# A nanobody at the strand and helices of a plasmid stabilization system protein

A phenylalanine on a short strand near the N terminus is the landmark of this site on the target, a plasmid stabilization system protein. Basic residues share its strand, and the neighbouring helices offer glutamines, glutamates and small hydrophobic side chains.

Target sequence: MRAKFIAPARREFLKEVVYYNEQEPGLGVQFAQEVEEATARALAFPESGSPVTKSTKRVFVKRFPFSVVYRPDPKGIVVFAVAHHSRKPEYWVPRGLQP

Starting nanobody: EVQLVESGGGVVQPGGSLRLSCAASGFTRSRYSMYWYRQAAGIERELIASINTFGSTEYVKSVKGRFTISRDNSENTMYLQMNSLRAEDTGLYYCAKLDAYSAFAGDDSLFMEDYWGQGTLVTVSS

Computed backbone of the complex, before any changes:
Amino acid sequence: MRAKFIAPARREFLKEVVYYNEQEPGLGVQFAQEVEEATARALAFPESGSPVTKSTKRVFVKRFPFSVVYRPDPKGIVVFAVAHHSRKPEYWVPRGLQP
Amino acid sequence: EVQLVESGGGVVQPGGSLRLSCAASGFTRSRYSMYWYRQAAGIERELIASINTFGSTEYVKSVKGRFTISRDNSENTMYLQMNSLRAEDTGLYYCAKLDAYSAFAGDDSLFMEDYWGQGTLVTVSS
């Protein structure tokens, strides 16, 4: 099974890795690992995430105030956002309405 | 070719011990975590243990204190030491690995792909 992080989600993920590494050496690597573990849980159990919209779910990133926002797909998941909990709710919705 | 091969399953009495192994081969790059899952008959797979690239481990409550995940980095092999086995631990045990990569052509996507072994059967019976 495969998780596809669409370009905006990839940019969010990598931006936060850089941010956390600037705060403390190695912290961005820890953030990346927690995102990967959240993604692994979503891949193993695509329907078990918390519903956010009718077509999207989220799984929490441990230790960090982020969620992986995704849509289940027959081949895995599509990740629309690596979303900080303080961001505007559902800001990723325009991303999920595109093919 | 990417392969994960589990071994060490078998039949054991309640209270006994087993050590499972997961040999990984064919991986050429990337950071990754490794996982143990189990599946009892008629239910969905459950994640029971994980180890990240730094060696930090996590366990579900039902196995914590009884199972220990470890990794031999020199051999790309992960282990699950299972002690104090109970009847409810019976099932098919899978190792899994998540590999991350970027697309080389097309869009600026990031991909994470899971890989699974075929499983090794553990039976705990009196």

All structures and binding effects here were predicted by computation, and none was measured experimentally. Residues are numbered sequentially along each chain, without an antibody numbering scheme. Each candidate was built from and compared with the baseline, the best design up to that point.

## CDR3 along the target's N terminus

The first candidate combined M112D and D114M in CDR3, and its predicted affinity was far lower. The binder's Met112 had made a backbone hydrogen bond with target Ala3 while its side chain nestled against Phe5, Phe13, Glu36 and Thr39. Binder Asp114 had hydrogen-bonded to target Met1 and touched Leu43. The variant could not be placed reliably, so its contacts were unknown, although a charge would plausibly be unwelcome beside those aromatic rings.

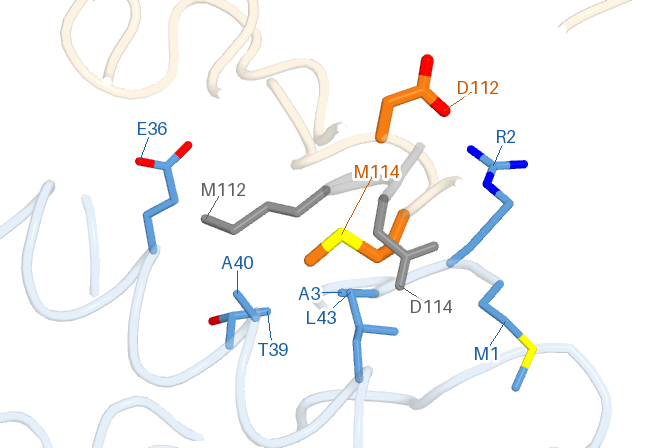
M112D and D114M near target Met1, Ala3, Glu36 and Leu43, with old side chains in gray, new ones in orange and target residues in blue. These views use one predicted model apiece and draw its polar contacts as dashes; only those that persist from model to model count as bonds in the text.

With T53I in CDR2 and D114Y in CDR3, the modelled interaction got stronger. Ile53 rested against target Gln33, where threonine had made a hydrogen bond. Tyr114 kept the backbone pairing with target Met1 and the contact with Leu43, and it reached Ala40, both touching it and hydrogen-bonding to its backbone. The ring may have covered this nonpolar patch better, but the replacements were not tested apart. Both entered the baseline.

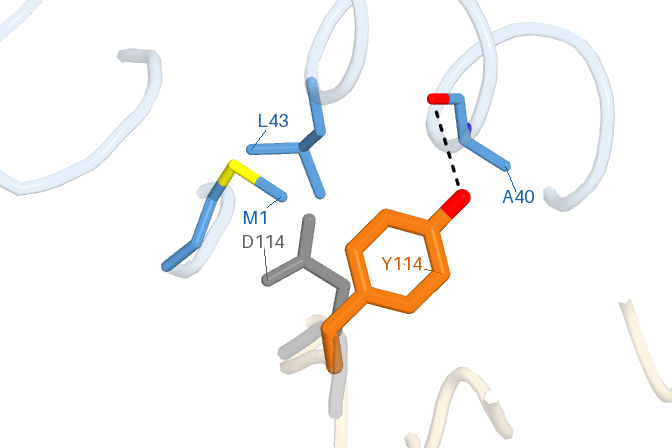
D114Y beside target Met1, Ala40 and Leu43.

F111R with Y114W, both in CDR3, was predicted to diminish binding greatly. Phe111 had lain against target Arg2 and Lys4, and Tyr114 against target Met1, Ala40 and Leu43. No dependable complex emerged. Arginine may have been repelled by the basic strand, or tryptophan may have been too bulky.

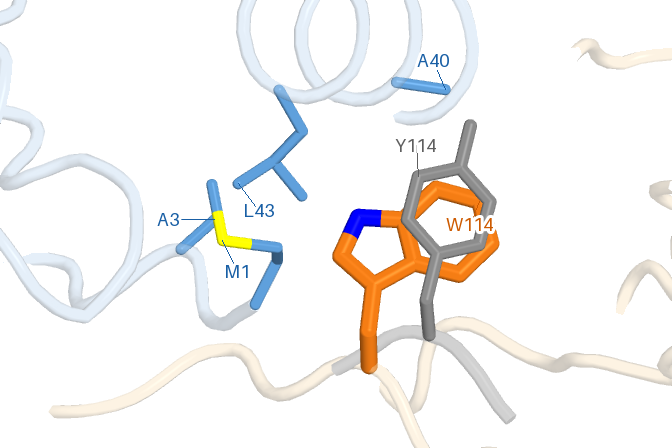
Y114W with target Met1, Ala3, Ala40 and Leu43.

M112N, made alone, underperformed badly in silico. Methionine's fit against target Phe5, Phe13, Glu36 and Thr39 gave way to a model with no trustworthy binding arrangement. Asparagine is neutral, which suggests that losing the long hydrophobic side chain was damaging even without an added charge.

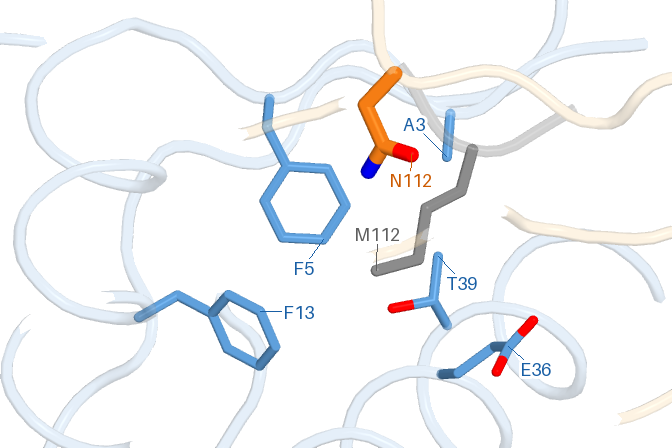
M112N among target Ala3, Phe5, Phe13, Glu36 and Thr39.

## CDR1 and the start of CDR3 facing the helices

The CDR1 replacement S33N was predicted to boost binding and was carried forward. Serine had hydrogen-bonded to target Gln33 and Glu36. Asparagine preserved those bonds and also pressed against Glu36, so its slightly larger polar side chain probably fitted the helix more closely.

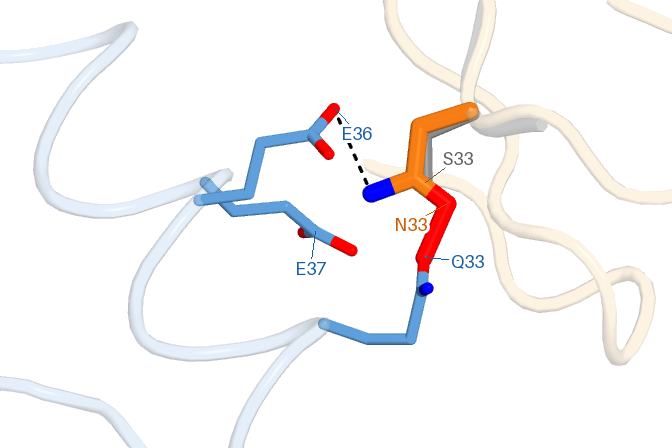
S33N facing target Gln33, Glu36 and Glu37.

After L98I, at the start of CDR3, the modelled interaction got much weaker. Leucine had touched target Glu36 and Ala40, whereas isoleucine reached only Glu36. Binder Asn33 also lost its bond to target Gln33 and its packing against Glu36. Gains elsewhere, including a salt bridge from binder Asp107 to target Lys4, did not compensate. Since these side chains are isomers, the likely issue was shape: isoleucine branches closer to the backbone.

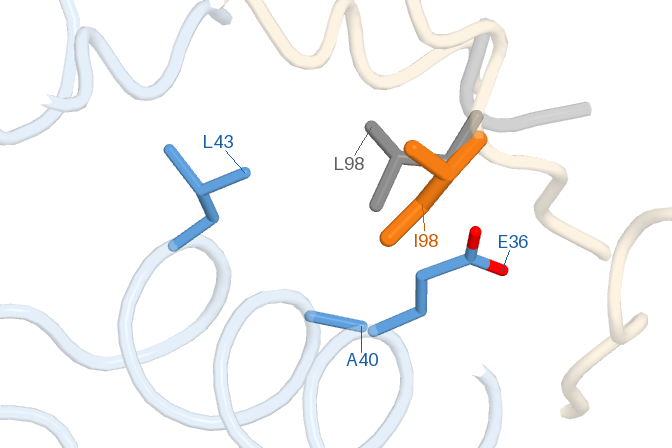
L98I next to target Glu36, Ala40 and Leu43.

Y35N in CDR1 gave a far lower predicted affinity. Tyrosine had hydrogen-bonded to target Glu36 and covered Ala40, but asparagine made no lasting contact. Nearby, binder Asn33 lost its hold on target Glu36 as well. The shorter side chain apparently could not span the gap to the helix.

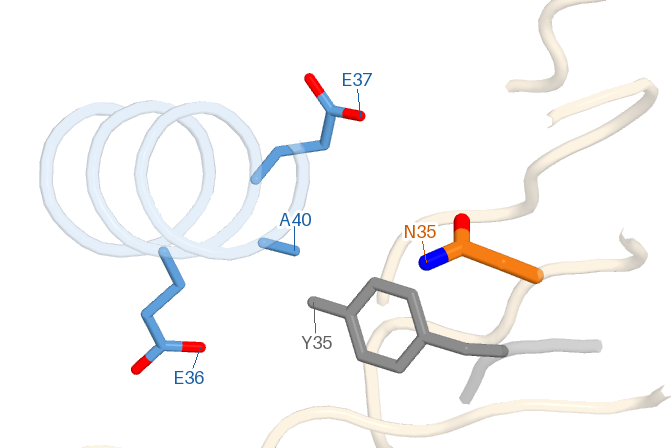
Y35N opposite target Glu36, Glu37 and Ala40.

A candidate carrying L98R and Y114V in CDR3 underperformed by a wide margin in silico. Leu98 had contacted target Glu36 and Ala40, and Tyr114 target Met1 and Leu43, but the variant's placement was too uncertain to read. Arginine may have fitted poorly at a shape-sensitive position, and valine offered less surface than tyrosine.

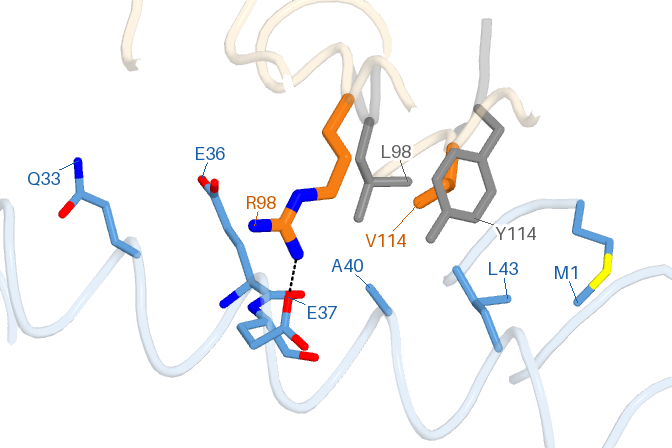
L98R and Y114V with target Met1, Glu36, Ala40 and Leu43.

Further into CDR3, Y101G and S102A together were predicted to diminish binding sharply. Tyr101 had only grazed target Arg2, as Ser102 had target Arg10, and neither new residue held a stable contact. Such small losses did not explain the result. One possibility is that glycine loosened the loop's shape.

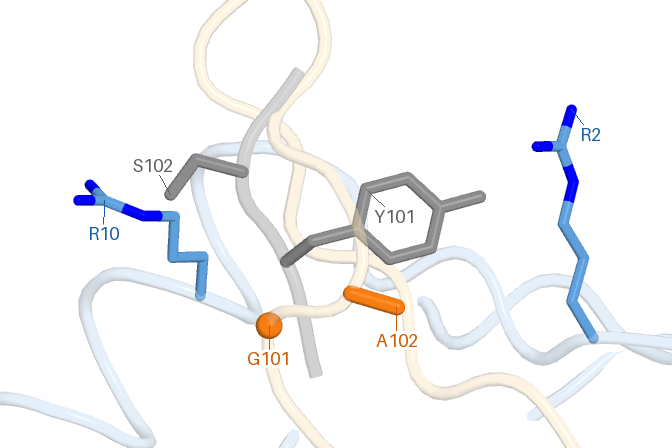
Y101G and S102A near target Arg2 and Arg10.

## The CDR3 strand and the CDR2 flank

Predicted affinity was higher with R29F in CDR1 and F111I in CDR3, and both joined the baseline. Binder position 29 made no persistent contact before or after. Ile111 lay against target Arg2 and Lys4, as phenylalanine had, while binder Leu98 lost touch with target Ala40. The contacts left the gain unexplained. Isoleucine's preference for extended backbones might have helped, but neither replacement could be credited alone.

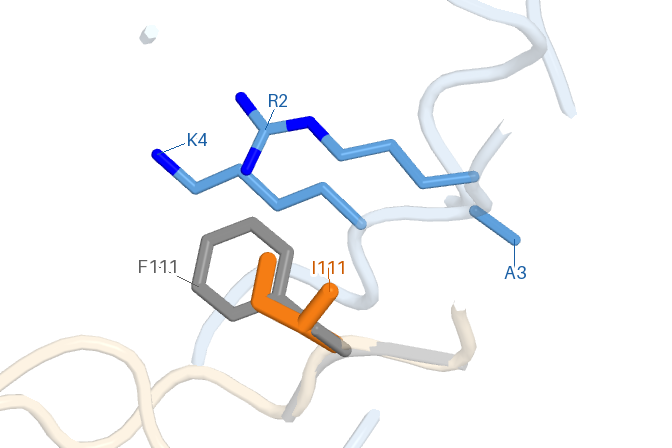
F111I alongside target Arg2, Ala3 and Lys4.

In CDR2, N52D with I53R made the modelled interaction much weaker. Asn52 had hydrogen-bonded to target Glu37, and aspartate lost that contact, plausibly because the carboxylates repelled each other. Arg53 kept isoleucine's contact with target Gln33 and added a hydrogen bond. However, binder Asn33 lost its own bond to that glutamine, and binder Tyr114 lost its backbone pairing with target Met1.

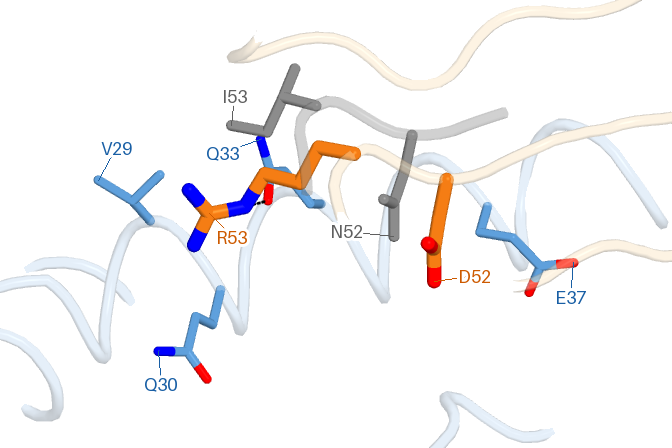
N52D and I53R with target Val29, Gln30, Gln33 and Glu37.

The CDR3 pair L110V and Y114H heavily underperformed the baseline in silico. Leu110 had leaned on target Arg10 and Phe13. Valine kept the Arg10 contact and the backbone bond to target Phe5, and now packed against Phe5, but it fell short of Phe13. His114 retained target Leu43 while losing tyrosine's backbone bond and packing with Met1. Either loss of reach could have contributed.

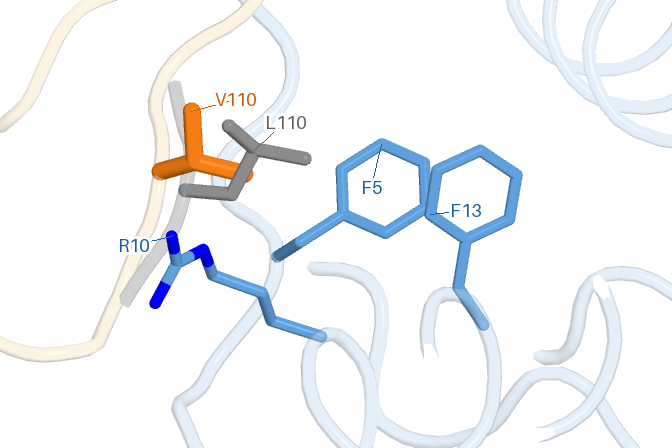
L110V against target Phe5, Arg10 and Phe13.

Combining I53L in CDR2 with M112D in CDR3 left predicted affinity far lower. Ile53 had touched target Gln33, and Met112 had occupied the patch around target Phe5 and Phe13. The variant yielded no credible placement. Aspartate was the likelier cause, given that M112N alone had had the same effect.

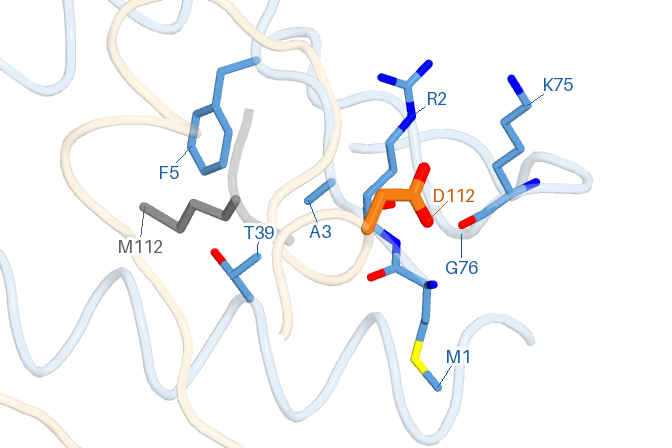
M112D, with the variant laid onto the earlier design's pose, near target Met1, Arg2, Ala3, Phe5 and Thr39.

On its own, I111S in CDR3 was predicted to diminish binding. Isoleucine had spanned target Arg2 and Lys4, while serine touched only Arg2, and binder Ser109 also slipped away from that lysine. Arginine and lysine have long hydrocarbon stems, which probably suited a larger nonpolar partner.

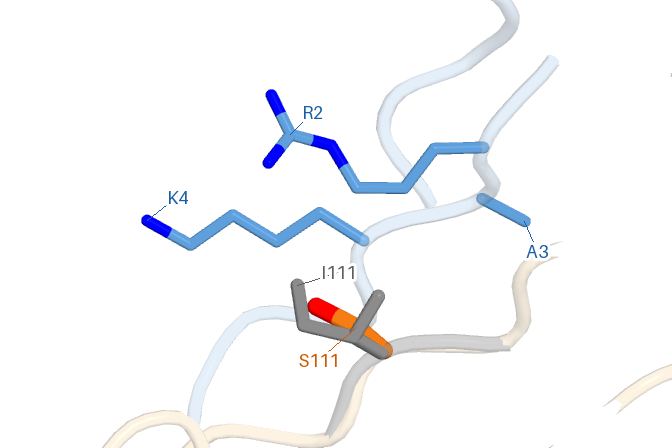
I111S beside target Arg2, Ala3 and Lys4.

D108Y and S109Q in CDR3 left the modelled interaction essentially unchanged, so neither was kept. Tyr108 settled against target Arg10, which aspartate had only brushed, and Gln109 maintained serine's contacts with target Lys4 and Ile6. Binder Ser102 gained a hydrogen bond to target Arg10, and binder Asp107 a salt bridge to target Arg11. These gains may have been offset as binder Met112 lost target Phe13 and binder Tyr114 lost its backbone bond to target Met1.

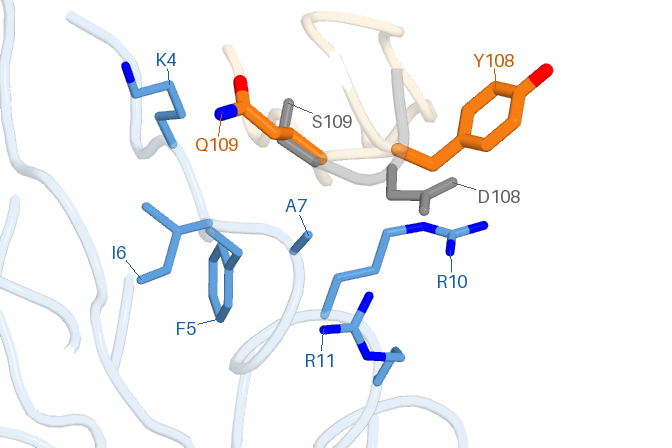
D108Y and S109Q near target Lys4, Ile6, Arg10 and Arg11.

The candidate with F54Y in CDR2 and D108T in CDR3 performed about as well as the baseline in silico and was not adopted. Either ring at position 54 rested on target Gln30, and threonine skimmed target Ala7 and Arg10 just as aspartate had. The new hydroxyl groups seemed to find no useful partner.

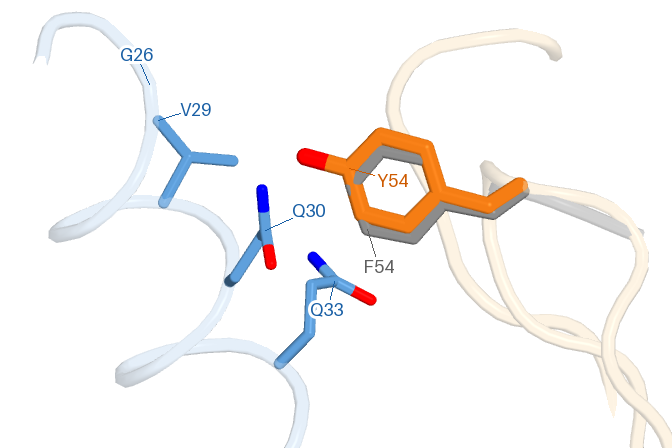
F54Y by target Gly26, Val29, Gln30 and Gln33.

When I53Y in CDR2 was paired with I111D in CDR3, the modelled interaction got far weaker. Tyr53 touched target Gln33, like the isoleucine before it. Asp111 formed a salt bridge with target Arg2 but gave up Lys4. Along the same segment, binder Met112 lost target Phe13 and binder Tyr114 lost its backbone bond to target Met1. The charge pairing may have come at the expense of the segment's fit, though the tyrosine could also have contributed.

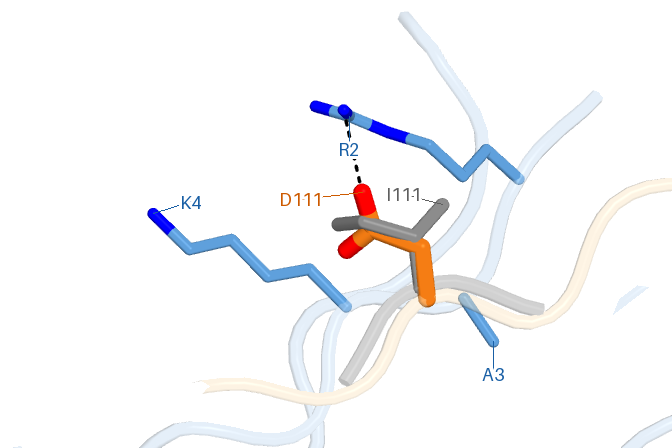
I111D with target Arg2, Ala3 and Lys4.

L110Q in CDR3 was predicted to diminish binding severely. Glutamine preserved leucine's backbone bond to target Phe5 and its contact with Arg10, but lost Phe13. Binder Ser109 also parted from target Lys4. Valine had missed the same phenylalanine, suggesting that this position needed both reach and a nonpolar tip.

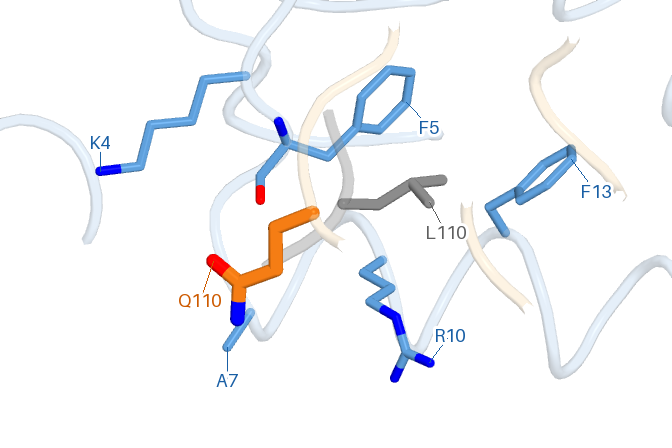
L110Q among target Lys4, Phe5, Arg10 and Phe13.

## The interface as a whole

The best design carried R29F, S33N, T53I, F111I and D114Y. It far outperformed the starting nanobody in silico, and its interface was modelled with confidence.

Final nanobody: EVQLVESGGGVVQPGGSLRLSCAASGFTFSRYNMYWYRQAAGIERELIASINIFGSTEYVKSVKGRFTISRDNSENTMYLQMNSLRAEDTGLYYCAKLDAYSAFAGDDSLIMEYYWGQGTLVTVSS

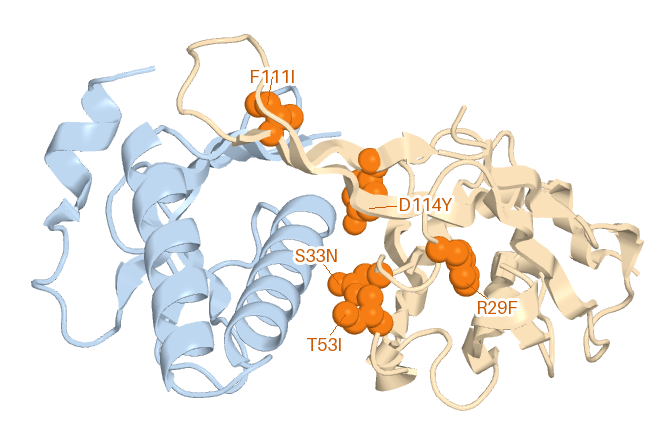
The whole final complex, with the target in pale blue, the binder in pale orange and side chains that differ from the start as orange spheres.

The predictions favored a CDR3 running along the target's N terminus, with binder positions 110, 112 and 114 making backbone bonds to target Phe5, Ala3 and Met1. Leucine at 110 and methionine at 112 supplied hydrophobic side chains long enough to reach target Phe13. Isoleucine at 111 covered the stems of target Arg2 and Lys4. Tyrosine at 114 spanned target Met1 and Leu43, although that position was never changed alone.

Against the helix, the models favored neutral hydrogen-bonding side chains: binder Asn33 for target Gln33 and Glu36, binder Tyr35 for target Glu36 and, less certainly, binder Asn52 for target Glu37. They also preferred leucine's shape at binder position 98, while positions 54, 108 and 109 tolerated the replacements tried.

The predictions argued against polar replacements at binder positions 110 to 112, a shortened side chain at 35 and branching near the backbone at 98. They also disfavored trimming Tyr101 and Ser102 together, even though those binder residues scarcely met the target.